# Designing an antibody Fv against CopC

The target is the bacterial copper resistance protein CopC: MNTSNLLLKICSVTLLSGLLSIGNVSATDKPAIQFAPGKTSATVTGEIMGMDRDIYPIVAKAGQTMRVVAKNRYKLVLFHIQLPGAEGKYLPKAGEEDDANAWEGKLPVDGKYLIIVGAMRGKDSKYSLQVDIK

The starting Fv, numbered sequentially along each chain, is: VH: EVQLVQSGAEVKKPGSSVKVSCKASGGSISNAIISWVRQAPGQGLEWMGGIIAKFGIVNYAQKFQGRVTITADESTSTAYMELSSLRSEDTAVYYCAREGGGLDEGAEVSWGQGTLVTVSS VL: NFMLTQPHSVSESPGKTVTISCTRSSGSIGSDYVYWYQQRPGSAPTTVIYRDTNRSSGVPDRFSGSIDSSSNSASLTISGLKTEDEADYYCQSFGDSTTTDVFGGGTKLTVL

Computed backbone of the complex, before any changes:
């Protein structure tokens, strides 16, 4: 169990360690995921160095079903899915605590979702990310 | 500069087990990938499995599933590979390799010196 | 599962350039890293290239790694070939399964 993450959540009103860790994270904005004509699926590839994140926008509509699968050596690459216009709010089972490498669900609202890809701490990882929307 | 030192050569009878050690010096094994690779006489390199001790992740090649056990002791910076139910075709040099985590020394790969395991009746 | 195919042997004269190919049979060569190892007779392997294009410490800049997505292959190129480069060379890559790390069959480089 990761006790440092637990202590960070318990002591969120202090500036002991969590905010400094956040300040060392680099995020790379990626092109929005779009499907080729006639397709409902796309696969992108990327590389996570250290604590960096890759951010993939995808525009979708309420009621659509989305599936997201991240694949890499040793299953070290995980993602979160942020709701449109809602900093810090995530789809169920695709939040910061869920350690998702696969997700499927019905989308609740129209808009631009962010698929935020990272790796387990300290291990550089190449990955593929497959996204399906129906 | 990380160096990997493996345990010495072994001669084993068919049906027995062997446990090879791989000790890292000059670096930690916790966040690294430690891989076990063997090479039969005159043959190429064959992956057996690997471990990332920090995350408790262990993977085995399908060929060795059920016969190989890979473990690590982070406090001694030592990884282990145990191969059971030995056969004559398991005669090979067994290597460990360490792929760094990228945080402190980059992701370069270091190799142990190899451990000859001979299986003969 | 996929295979990595290397030529069984290559040879070339000192001072020339040799390229050793590593072709992936299924799935994209770009879906994970490619590594290159050198093994001299009677010795353990040593790393030449890690993560597609990065030279390991102490490896001369006449060694280079590259990825060609159109042929679904990786290459190790050795320019200014020296007799000490005579060795077996292995590529390695990784599948999208946790049980599939794959080595190429190896290429014997002879320097004539």
């Amino acid at each position: 169990m990761n006790t440092s993450n637990l202590l960070l959540k318990i002591c969120s009103v202090t500036l002991l360690s969590g905010l400094l860790s956040i300040g060392n994270v680099s995020a790379t904005d990626k092109p929005a995921i779009q499907f080729a004509p006639g397709k409902t699926s796309a696969t992108v590839t990327g590389e996570i160095m250290g604590m960096d994140r890759d951010i993939y926008p995808i525009v979708a509509k309420a009621g659509q079903t989305m599936r997201v699968v991240a694949k890499n050596r040793y299953k070290l690459v995980l993602f979160h899915i942020q709701l449109p216009g809602a900093e810090g709010k995530y789809l169920p089972k695709a939040g910061e605590e869920d350690d998702a490498n696969a997700w499927e669900g019905k989308l609740p609202v129209d808009g631009k979702y962010l698929i935020i890809v990272g790796a387990m701490r300290g291990k550089d990882s190449k990955y593929s990310l497959q996204v399906d929307i129906k | 500069e990380v160096q990997l030192v493996q345990s010495g050569a072994e001669v084993k009878k068919p049906g027995s087990s062997v446990k090879v050690s791989c000790k890292a010096s000059g670096g930690s094994i916790s966040n690294a990938i430690i891989s076990w690779v063997r090479q039969a006489p005159g043959q190429g390199l064959e992956w057996m499995g690997g471990i990332i001790a920090k995350f408790g992740i262990v993977n085995y090649a399908q060929k060795f599933q059920g016969r190989v056990t890979i473990t690590a002791d982070e406090s001694t910076s030592t990884a282990y590979m145990e191969l059971s139910s030995l056969r004559s075709e398991d005669t090979a040099v067994y290597y460990c390799a360490r792929e760094g985590g990228g945080l402190d020394e980059g992701a370069e790969v270091s190799w142990g010196q190899g451990t000859l395991v001979t299986v003969s009746s | 599962n996929f295979m990595l195919t290397q030529p069984h042997s290559v040879s070339e004269s000192p001072g020339k350039t040799v390229t050793i190919s590593c072709t992936r049979s299924s799935g994209s060569i770009g879906s994970d890293y490619v590594y290159w190892y050198q093994q001299r007779p009677g010795s353990a392997p040593t790393t030449v290239i890690y993560r597609d294009t990065n030279r390991s410490s102490g490896v001369p800049d006449r060694f280079s790694g590259s990825i060609d997505s159109s042929s679904n292959s990786a290459s190790l190129t050795i320019s200014g070939l020296k007799t000490e480069d005579e060795a077996d060379y292995y590529c390695q890559s990784f599948g999208d399964s946790t049980t599939t790390d794959v080595f190429g069959g190896g290429t014997k480089l002879t320097v004539l």

All structures and binding outcomes here are computational predictions, and none has been measured.

## The light-chain loops and CDR-H2

The first candidate is heavy-chain Leu103→Met + light-chain Tyr33→Phe + light-chain Asp96→Asn. In the starting design, our first incumbent, Leu103 rests against target Gly122 and Asp96 against target Lys71. Tyr33 hydrogen-bonds to target Glu47 and lies against both it and target Lys126. In simulations, the variant is predicted to bind far less favorably than the incumbent. It has no reliable pose. Phenylalanine lacks tyrosine's hydrogen-bonding hydroxyl, a plausible cost, although any of the substitutions could be responsible.

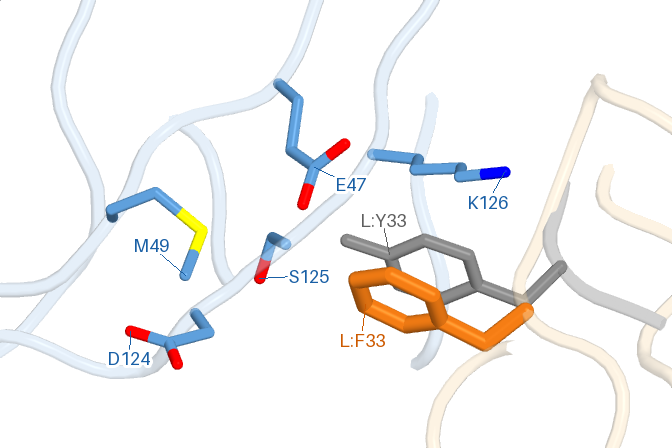
Light-chain Tyr33→Phe near target Glu47 and Lys126, with the old side chain gray, the new one orange and target residues blue. Each close-up shows one of several predicted models, with close polar atoms joined by dashes; the discussion ignores those that don't recur across predictions.

Next comes heavy-chain Ile52→Leu + light-chain Gly30→Tyr. Ile52 contacts target Tyr74 and Leu76, while the Gly30 backbone hydrogen-bonds to target Lys126. From what the model says, the pair likely diminishes binding. Both new residues keep these contacts, which leaves the loss unexplained.

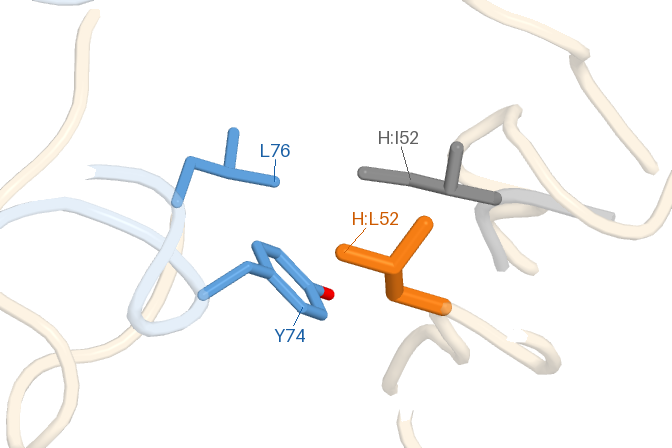
Heavy-chain Ile52→Leu beside target Tyr74 and Leu76.

In heavy-chain Ile51→Leu + light-chain Phe94→Gln, the original isoleucine grazes target Tyr74 and the phenylalanine lies against target Arg73. As modeled, the combination appears to impair binding severely, and no dependable pose emerges. An aromatic ring offers arginine a broad surface that glutamine may be unable to replace.

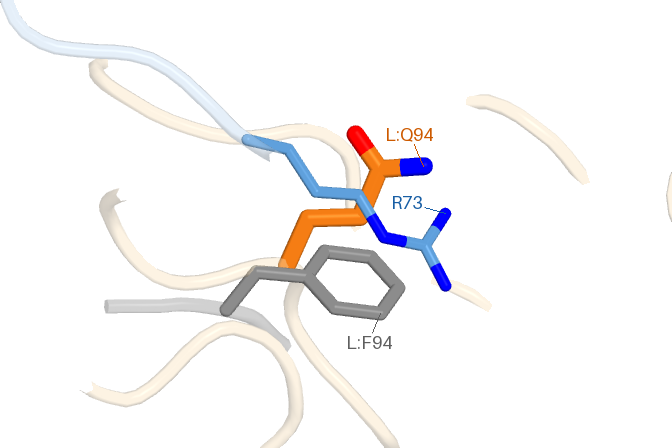
Light-chain Phe94→Gln beside target Arg73.

Now take heavy-chain Asn31→Leu + light-chain Tyr33→Gln + light-chain Asp96→Ser. Asn31 brushes target Arg121, Gly122 and Lys123, while Tyr33 meets target Glu47 and Lys126, and Asp96 meets target Lys71. The variant is computed to bind less favorably than the incumbent. It also docks differently: Leu31 meets target Asp99, Gln33 meets target Lys123, and the Ser96 backbone hydrogen-bonds to target Tyr74. These contacts apparently do not make up for the original arrangement.

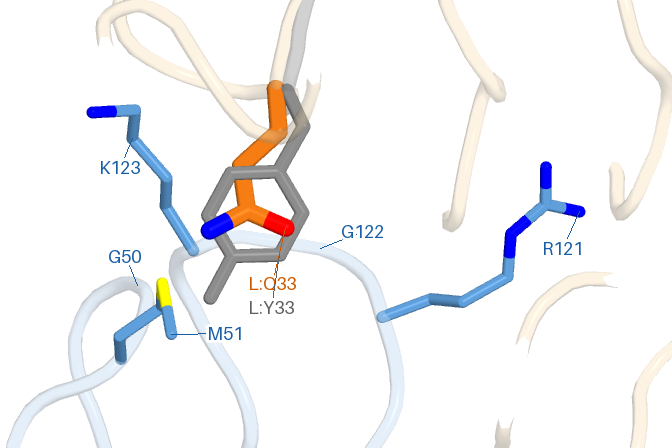
Light-chain Tyr33→Gln with target Arg121, Gly122 and Lys123, the old binder superimposed on the new pose.

Heavy-chain Ser35→Arg + heavy-chain Ile51→Thr + light-chain Tyr33→Asn changes the same tyrosine, along with residues that lightly touch target Arg73 (Ser35) and Tyr74 (Ile51). The model says this likely diminishes binding greatly, and it cannot place the Fv with confidence. Asparagine may be too short to stand in for tyrosine, and the added arginine could repel target Arg73.

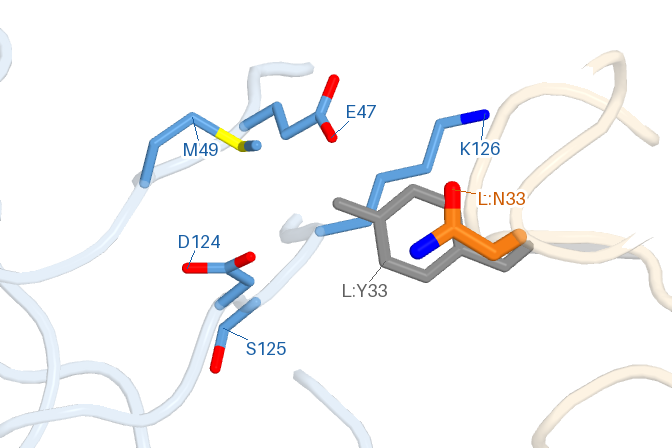
Light-chain Tyr33→Asn near target Glu47 and Lys126, with the variant overlaid on the earlier pose.

Consider Asn31→Glu + Ile51→Leu + Ile52→Val, all heavy-chain substitutions. Asn31 skims the target's Arg121 loop and Ile51 its Tyr74, while Ile52 sits against target Tyr74 and Leu76. The modeled changes appear to leave binding about the same, so the incumbent stays. Glu31 gains a salt bridge to target Arg121, while the smaller Val52 keeps Tyr74 but loses Leu76, and the two effects may cancel. Leu51 still grazes Tyr74. Its tolerance here points toward light-chain Phe94→Gln as the source of the earlier loss.

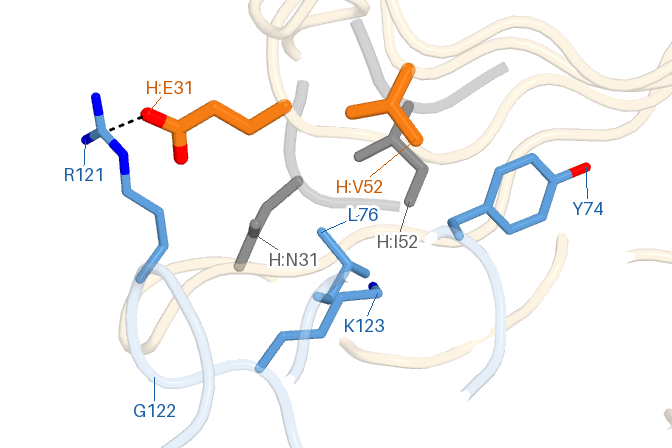
Heavy-chain Asn31→Glu + Ile52→Val with target Tyr74, Leu76 and Arg121.

## CDR-H3 and its neighbors at the target's Met120–Asp124 loop

The next candidate is heavy-chain Gly101→Glu + heavy-chain Gly102→Thr + light-chain Tyr33→Thr. Both glycines make glancing contact around target Gly122 and Asp124, and Tyr33 bonds to target Glu47. From the simulations, this variant is expected to bind less favorably than the incumbent. Glu101 meets target Gly122, and Thr102 remains peripheral. Thr33 touches target Lys126 but makes no bond to Glu47, and light-chain Arg51 loses its salt bridge to target Asp124. Those polar losses probably outweigh the added packing.

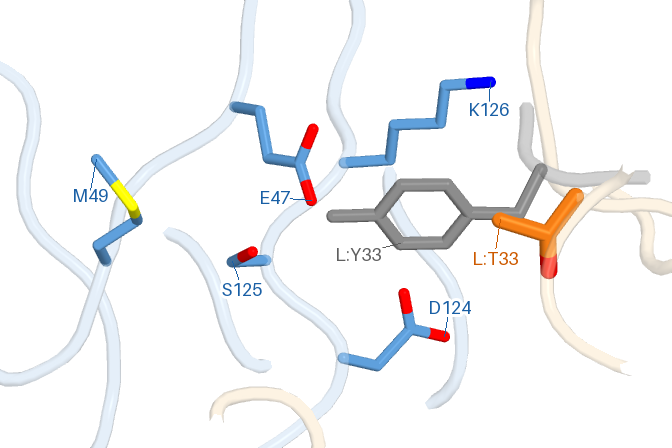
Light-chain Tyr33→Thr with target Glu47, Asp124 and Lys126.

Heavy-chain Phe55→Leu + heavy-chain Gly101→Leu + light-chain Asp101→Glu spans three loops. Phe55 rests on target Leu76 and Met120, Gly101 skims target Gly122 through Asp124, and Asp101 forms a salt bridge with target Arg73. According to the model, the set likely enhances binding, and it becomes the incumbent.

Leu55 now lies against target Met120 and Arg121, and heavy-chain Leu101 against target Lys123. Light-chain Glu101 trades the salt bridge for packing and a hydrogen bond with target Tyr74. Elsewhere, heavy-chain Glu99 gains packing with target Lys123, and light-chain Tyr33 with target Asp124 and Ser125. Arginine and lysine have hydrocarbon stems, which may explain why leucines suit this charged loop, though no single substitution can take the credit.

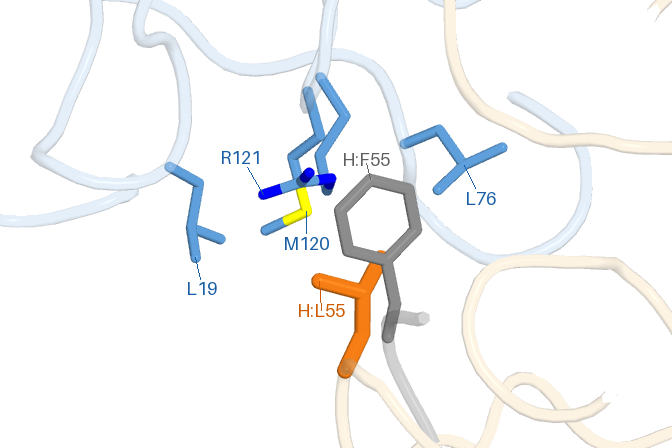
Heavy-chain Phe55→Leu with target Leu76, Met120 and Arg121.

On this background comes heavy-chain Leu101→Ile + light-chain Tyr33→Ala + light-chain Asp96→Trp. Leu101 contacts target Lys123, Tyr33 spans target Glu47 and Asp124 through Lys126, and Asp96 grazes target Lys71 and Asn72. As modeled, the set appears to impair binding severely. No pose is trustworthy, but alanine plausibly leaves a gap where the ring was, and the other changes may add strain.

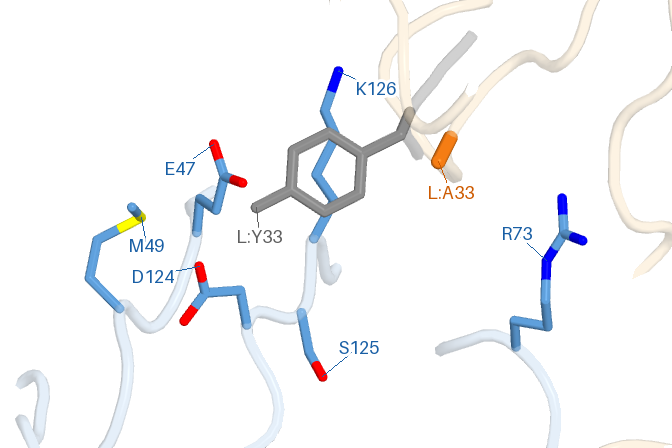
Light-chain Tyr33→Ala with target Glu47, Asp124, Ser125 and Lys126.

Heavy-chain Leu55→Ile + light-chain Tyr33→Leu replaces the leucine on target Met120 and Arg121 and the tyrosine bonded to target Glu47. The variant is predicted to bind far less favorably than the incumbent, and its placement is uncertain. Hydrophobic bulk alone may be insufficient at light-chain position 33, or isoleucine's branch near the backbone may fit poorly at heavy-chain position 55.

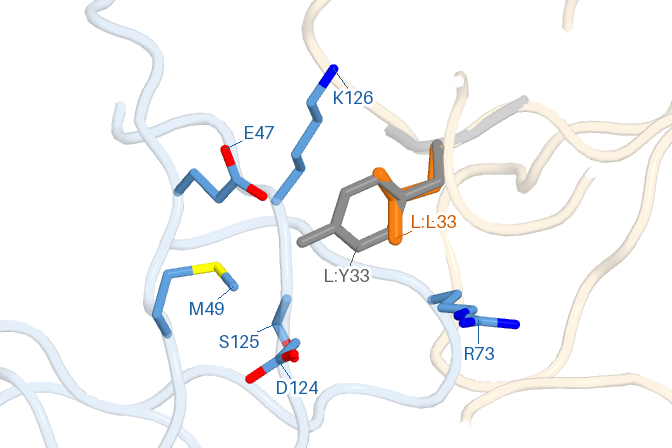
Light-chain Tyr33→Leu near target Glu47 and Lys126, with the variant superimposed on the earlier pose.

Heavy-chain Leu55→Phe + heavy-chain Ala107→Tyr restores the starting residue beside target Met120 and enlarges an alanine that just reaches target Lys123. From what the model says, this likely diminishes binding greatly. Phe55 contacts target Leu76, Met120 and Arg121, and Tyr107 hydrogen-bonds to target Asp124. However, target Lys123 loses its packing with heavy-chain Glu99 and sits near the positive light-chain Arg51. The added contacts seem to come at the price of charge repulsion.

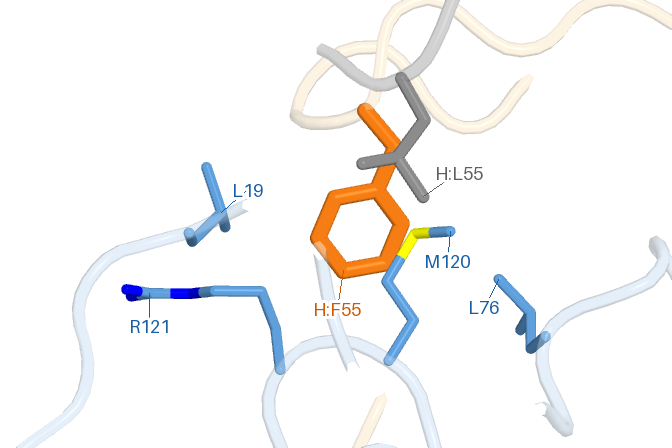
Heavy-chain Leu55→Phe with target Leu76, Met120 and Arg121.

Next is heavy-chain Leu103→Met + light-chain Tyr33→Asn + light-chain Arg51→Asp. Leu103 brushes target Ile22 and Gly122, Tyr33 bonds to target Glu47, and Arg51 pairs with target Asp124. In the model, these changes appear to impair binding severely, leaving no reliable pose. The charge reversal would put two carboxylates together, probably compounding the loss of the tyrosine.

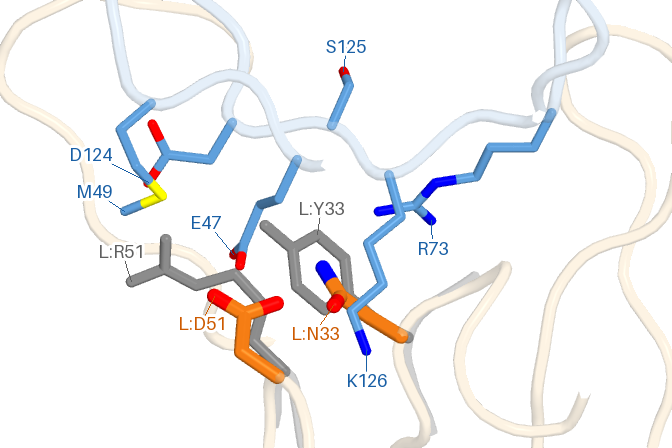
Light-chain Tyr33→Asn + Arg51→Asp near target Glu47 and Asp124, with the variant overlaid on the earlier pose.

## CDR-L3 and the heavy-chain loops

In heavy-chain Leu55→Pro + light-chain Ser31→Gln + light-chain Phe94→Leu, the old leucine contacts target Met120 and Arg121. The serine skims target Thr45, Lys126 and Tyr127, and the phenylalanine rests on target Arg73. In simulations, the variant is computed to bind less favorably than the incumbent.

The pose shifts, with Pro55 retaining only Met120, Gln31 still marginal and Leu94 scarcely reaching Arg73. Heavy-chain Asn31 and Leu101 gain hydrogen bonds, but target Lys123 loses its salt bridge to heavy-chain Glu99 and its bond to the heavy-chain Gly100 backbone. The smaller side chains at positions 55 and 94 may support the incumbent's pose less well.

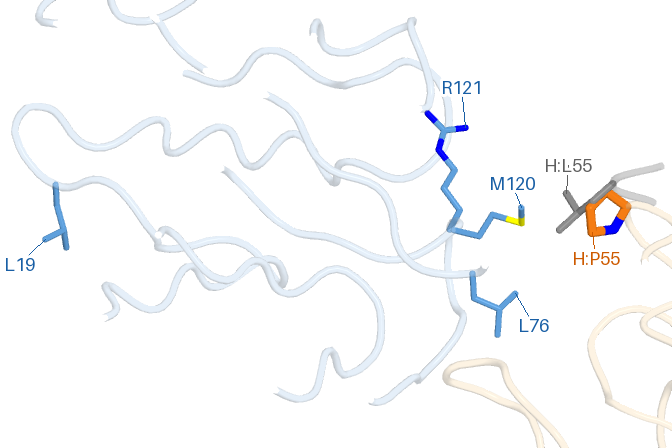
Heavy-chain Leu55→Pro with target Met120 and Arg121.

Heavy-chain Leu101→Gly + heavy-chain Leu103→Met + light-chain Glu101→Asp reverts the residues contacting target Lys123 and Tyr74 and changes the leucine near target Gly122. The model says this likely diminishes binding. Asp101 recovers the salt bridge to target Arg73, but Gly101 only skims the target and Met103 finds no lasting partner. Heavy-chain Glu99 also loses its hold on target Lys123. This suggests that one or both reverted residues help organize the interface, although Met103 clouds the comparison.

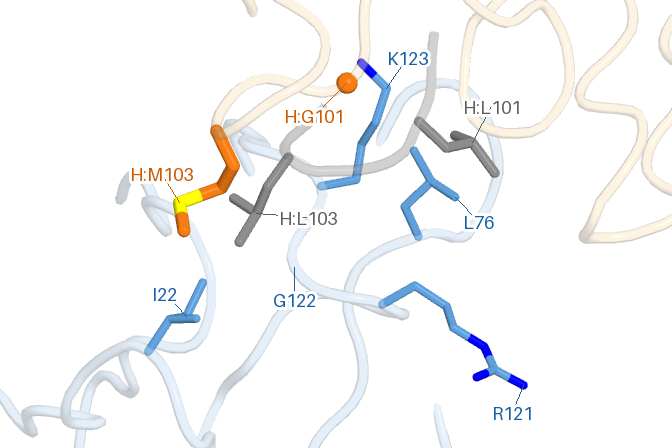
Heavy-chain Leu101→Gly + Leu103→Met with target Arg121, Gly122 and Lys123.

Now consider heavy-chain Ile51→Trp + light-chain Phe94→Glu + light-chain Gly95→Gln. Ile51 grazes target Tyr74, Phe94 lies against target Arg73, and Gly95 bonds to that arginine backbone to backbone. The modeled set appears to impair binding severely, with no convincing pose. An opposite charge may be no replacement for the ring beside Arg73, and the two enlarged residues could crowd their surroundings.

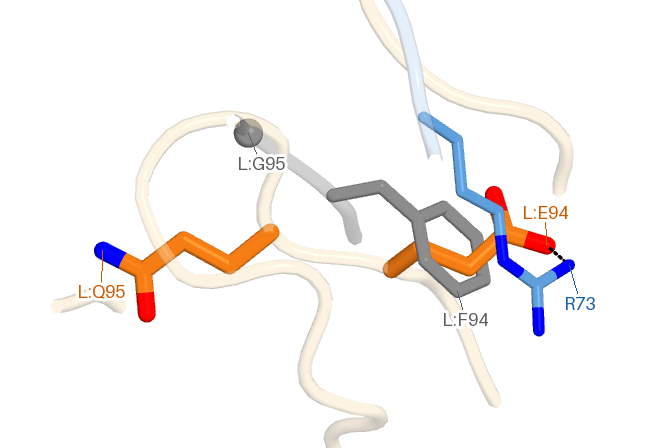
Light-chain Phe94→Glu + Gly95→Gln beside target Arg73.

Heavy-chain Ser30→Gly + light-chain Thr99→Asp changes two residues that lack steady contact with the target. In simulations, the variant is predicted to bind more favorably than the incumbent, which it replaces. Neither new residue makes steady contact either, although heavy-chain Leu103 now settles against target Gly50. An indirect effect on loop shape or charge is possible, but the contacts do not establish a cause.

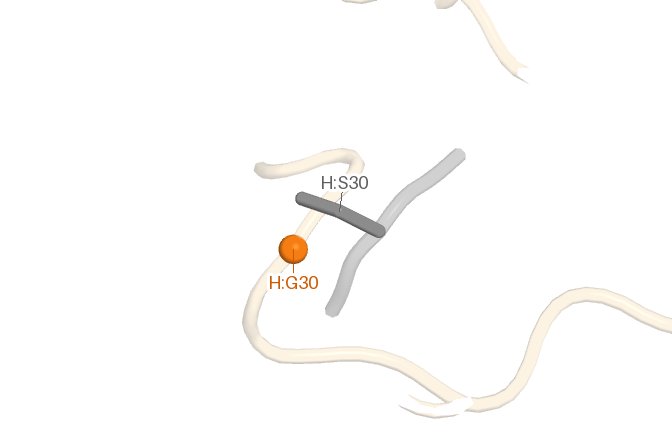
Heavy-chain Ser30→Gly, with no target residue near enough to be drawn.

The heavy-chain set Ile52→Asp + Leu101→Trp + Leu103→His alters three hydrophobic residues. Ile52 contacts target Tyr74 and Leu76, Leu101 target Arg121 and Lys123, and Leu103 target Gly50. According to the model, it likely diminishes binding. Asp52 forms a salt bridge with target Arg121, while Trp101 lies against target Leu76, Arg121 and Lys123 and hydrogen-bonds to the target backbone. His103 merely brushes target Asp124. Target Tyr74 loses packing from both heavy-chain position 52 and light-chain Glu101, which may outweigh the gains.

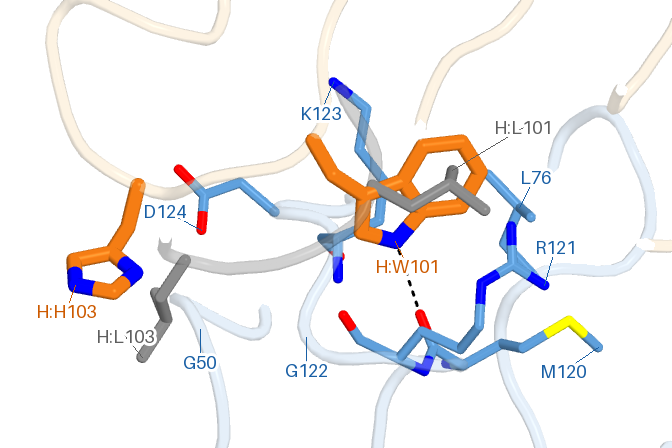
Heavy-chain Leu101→Trp + Leu103→His with target Gly50, Leu76 and Met120 through Asp124.

## The interface as a whole

The best design carries heavy-chain Ser30→Gly + Phe55→Leu + Gly101→Leu and light-chain Thr99→Asp + Asp101→Glu. It is predicted to bind far better than the starting Fv, with a confidently modeled interface.

Its sequence is: VH: EVQLVQSGAEVKKPGSSVKVSCKASGGSIGNAIISWVRQAPGQGLEWMGGIIAKLGIVNYAQKFQGRVTITADESTSTAYMELSSLRSEDTAVYYCAREGLGLDEGAEVSWGQGTLVTVSS VL: NFMLTQPHSVSESPGKTVTISCTRSSGSIGSDYVYWYQQRPGSAPTTVIYRDTNRSSGVPDRFSGSIDSSSNSASLTISGLKTEDEADYYCQSFGDSTDTEVFGGGTKLTVL

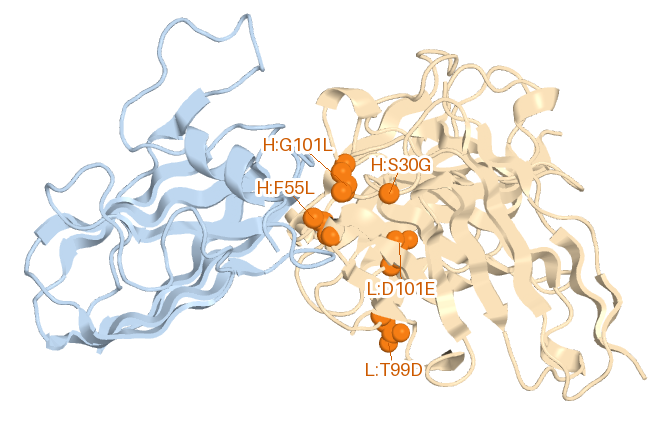
The final complex, with the target pale blue, the binder pale orange and side chains that differ from the start as orange spheres.

Around target Glu47, Asp124 and Lys126, the predictions favor light-chain Tyr33, which supplies both a ring and a hydroxyl. Every candidate replacing it fares worse, though always with other substitutions present. Beside it, they favor complementary charges: light-chain Arg51 for target Asp124 and light-chain Asp52 for target Lys126.

At target Arg73, they favor the aromatic light-chain Phe94 and the acidic heavy-chain Glu99, which also pairs with target Lys123. Target Tyr74 is best served by hydrophobic heavy-chain Ile33 and Ile52, together with a hydrogen bond to light-chain Glu101. Along target Met120, Arg121 and Lys123, the preferred combination has leucines at heavy-chain positions 55 and 101.

The predictions argue against removing the rings at light-chain positions 33 and 94, bringing like charges together near target Lys123 or Asp124, and adding bulky residues whose new contacts come at the expense of those at target Tyr74 and Lys123.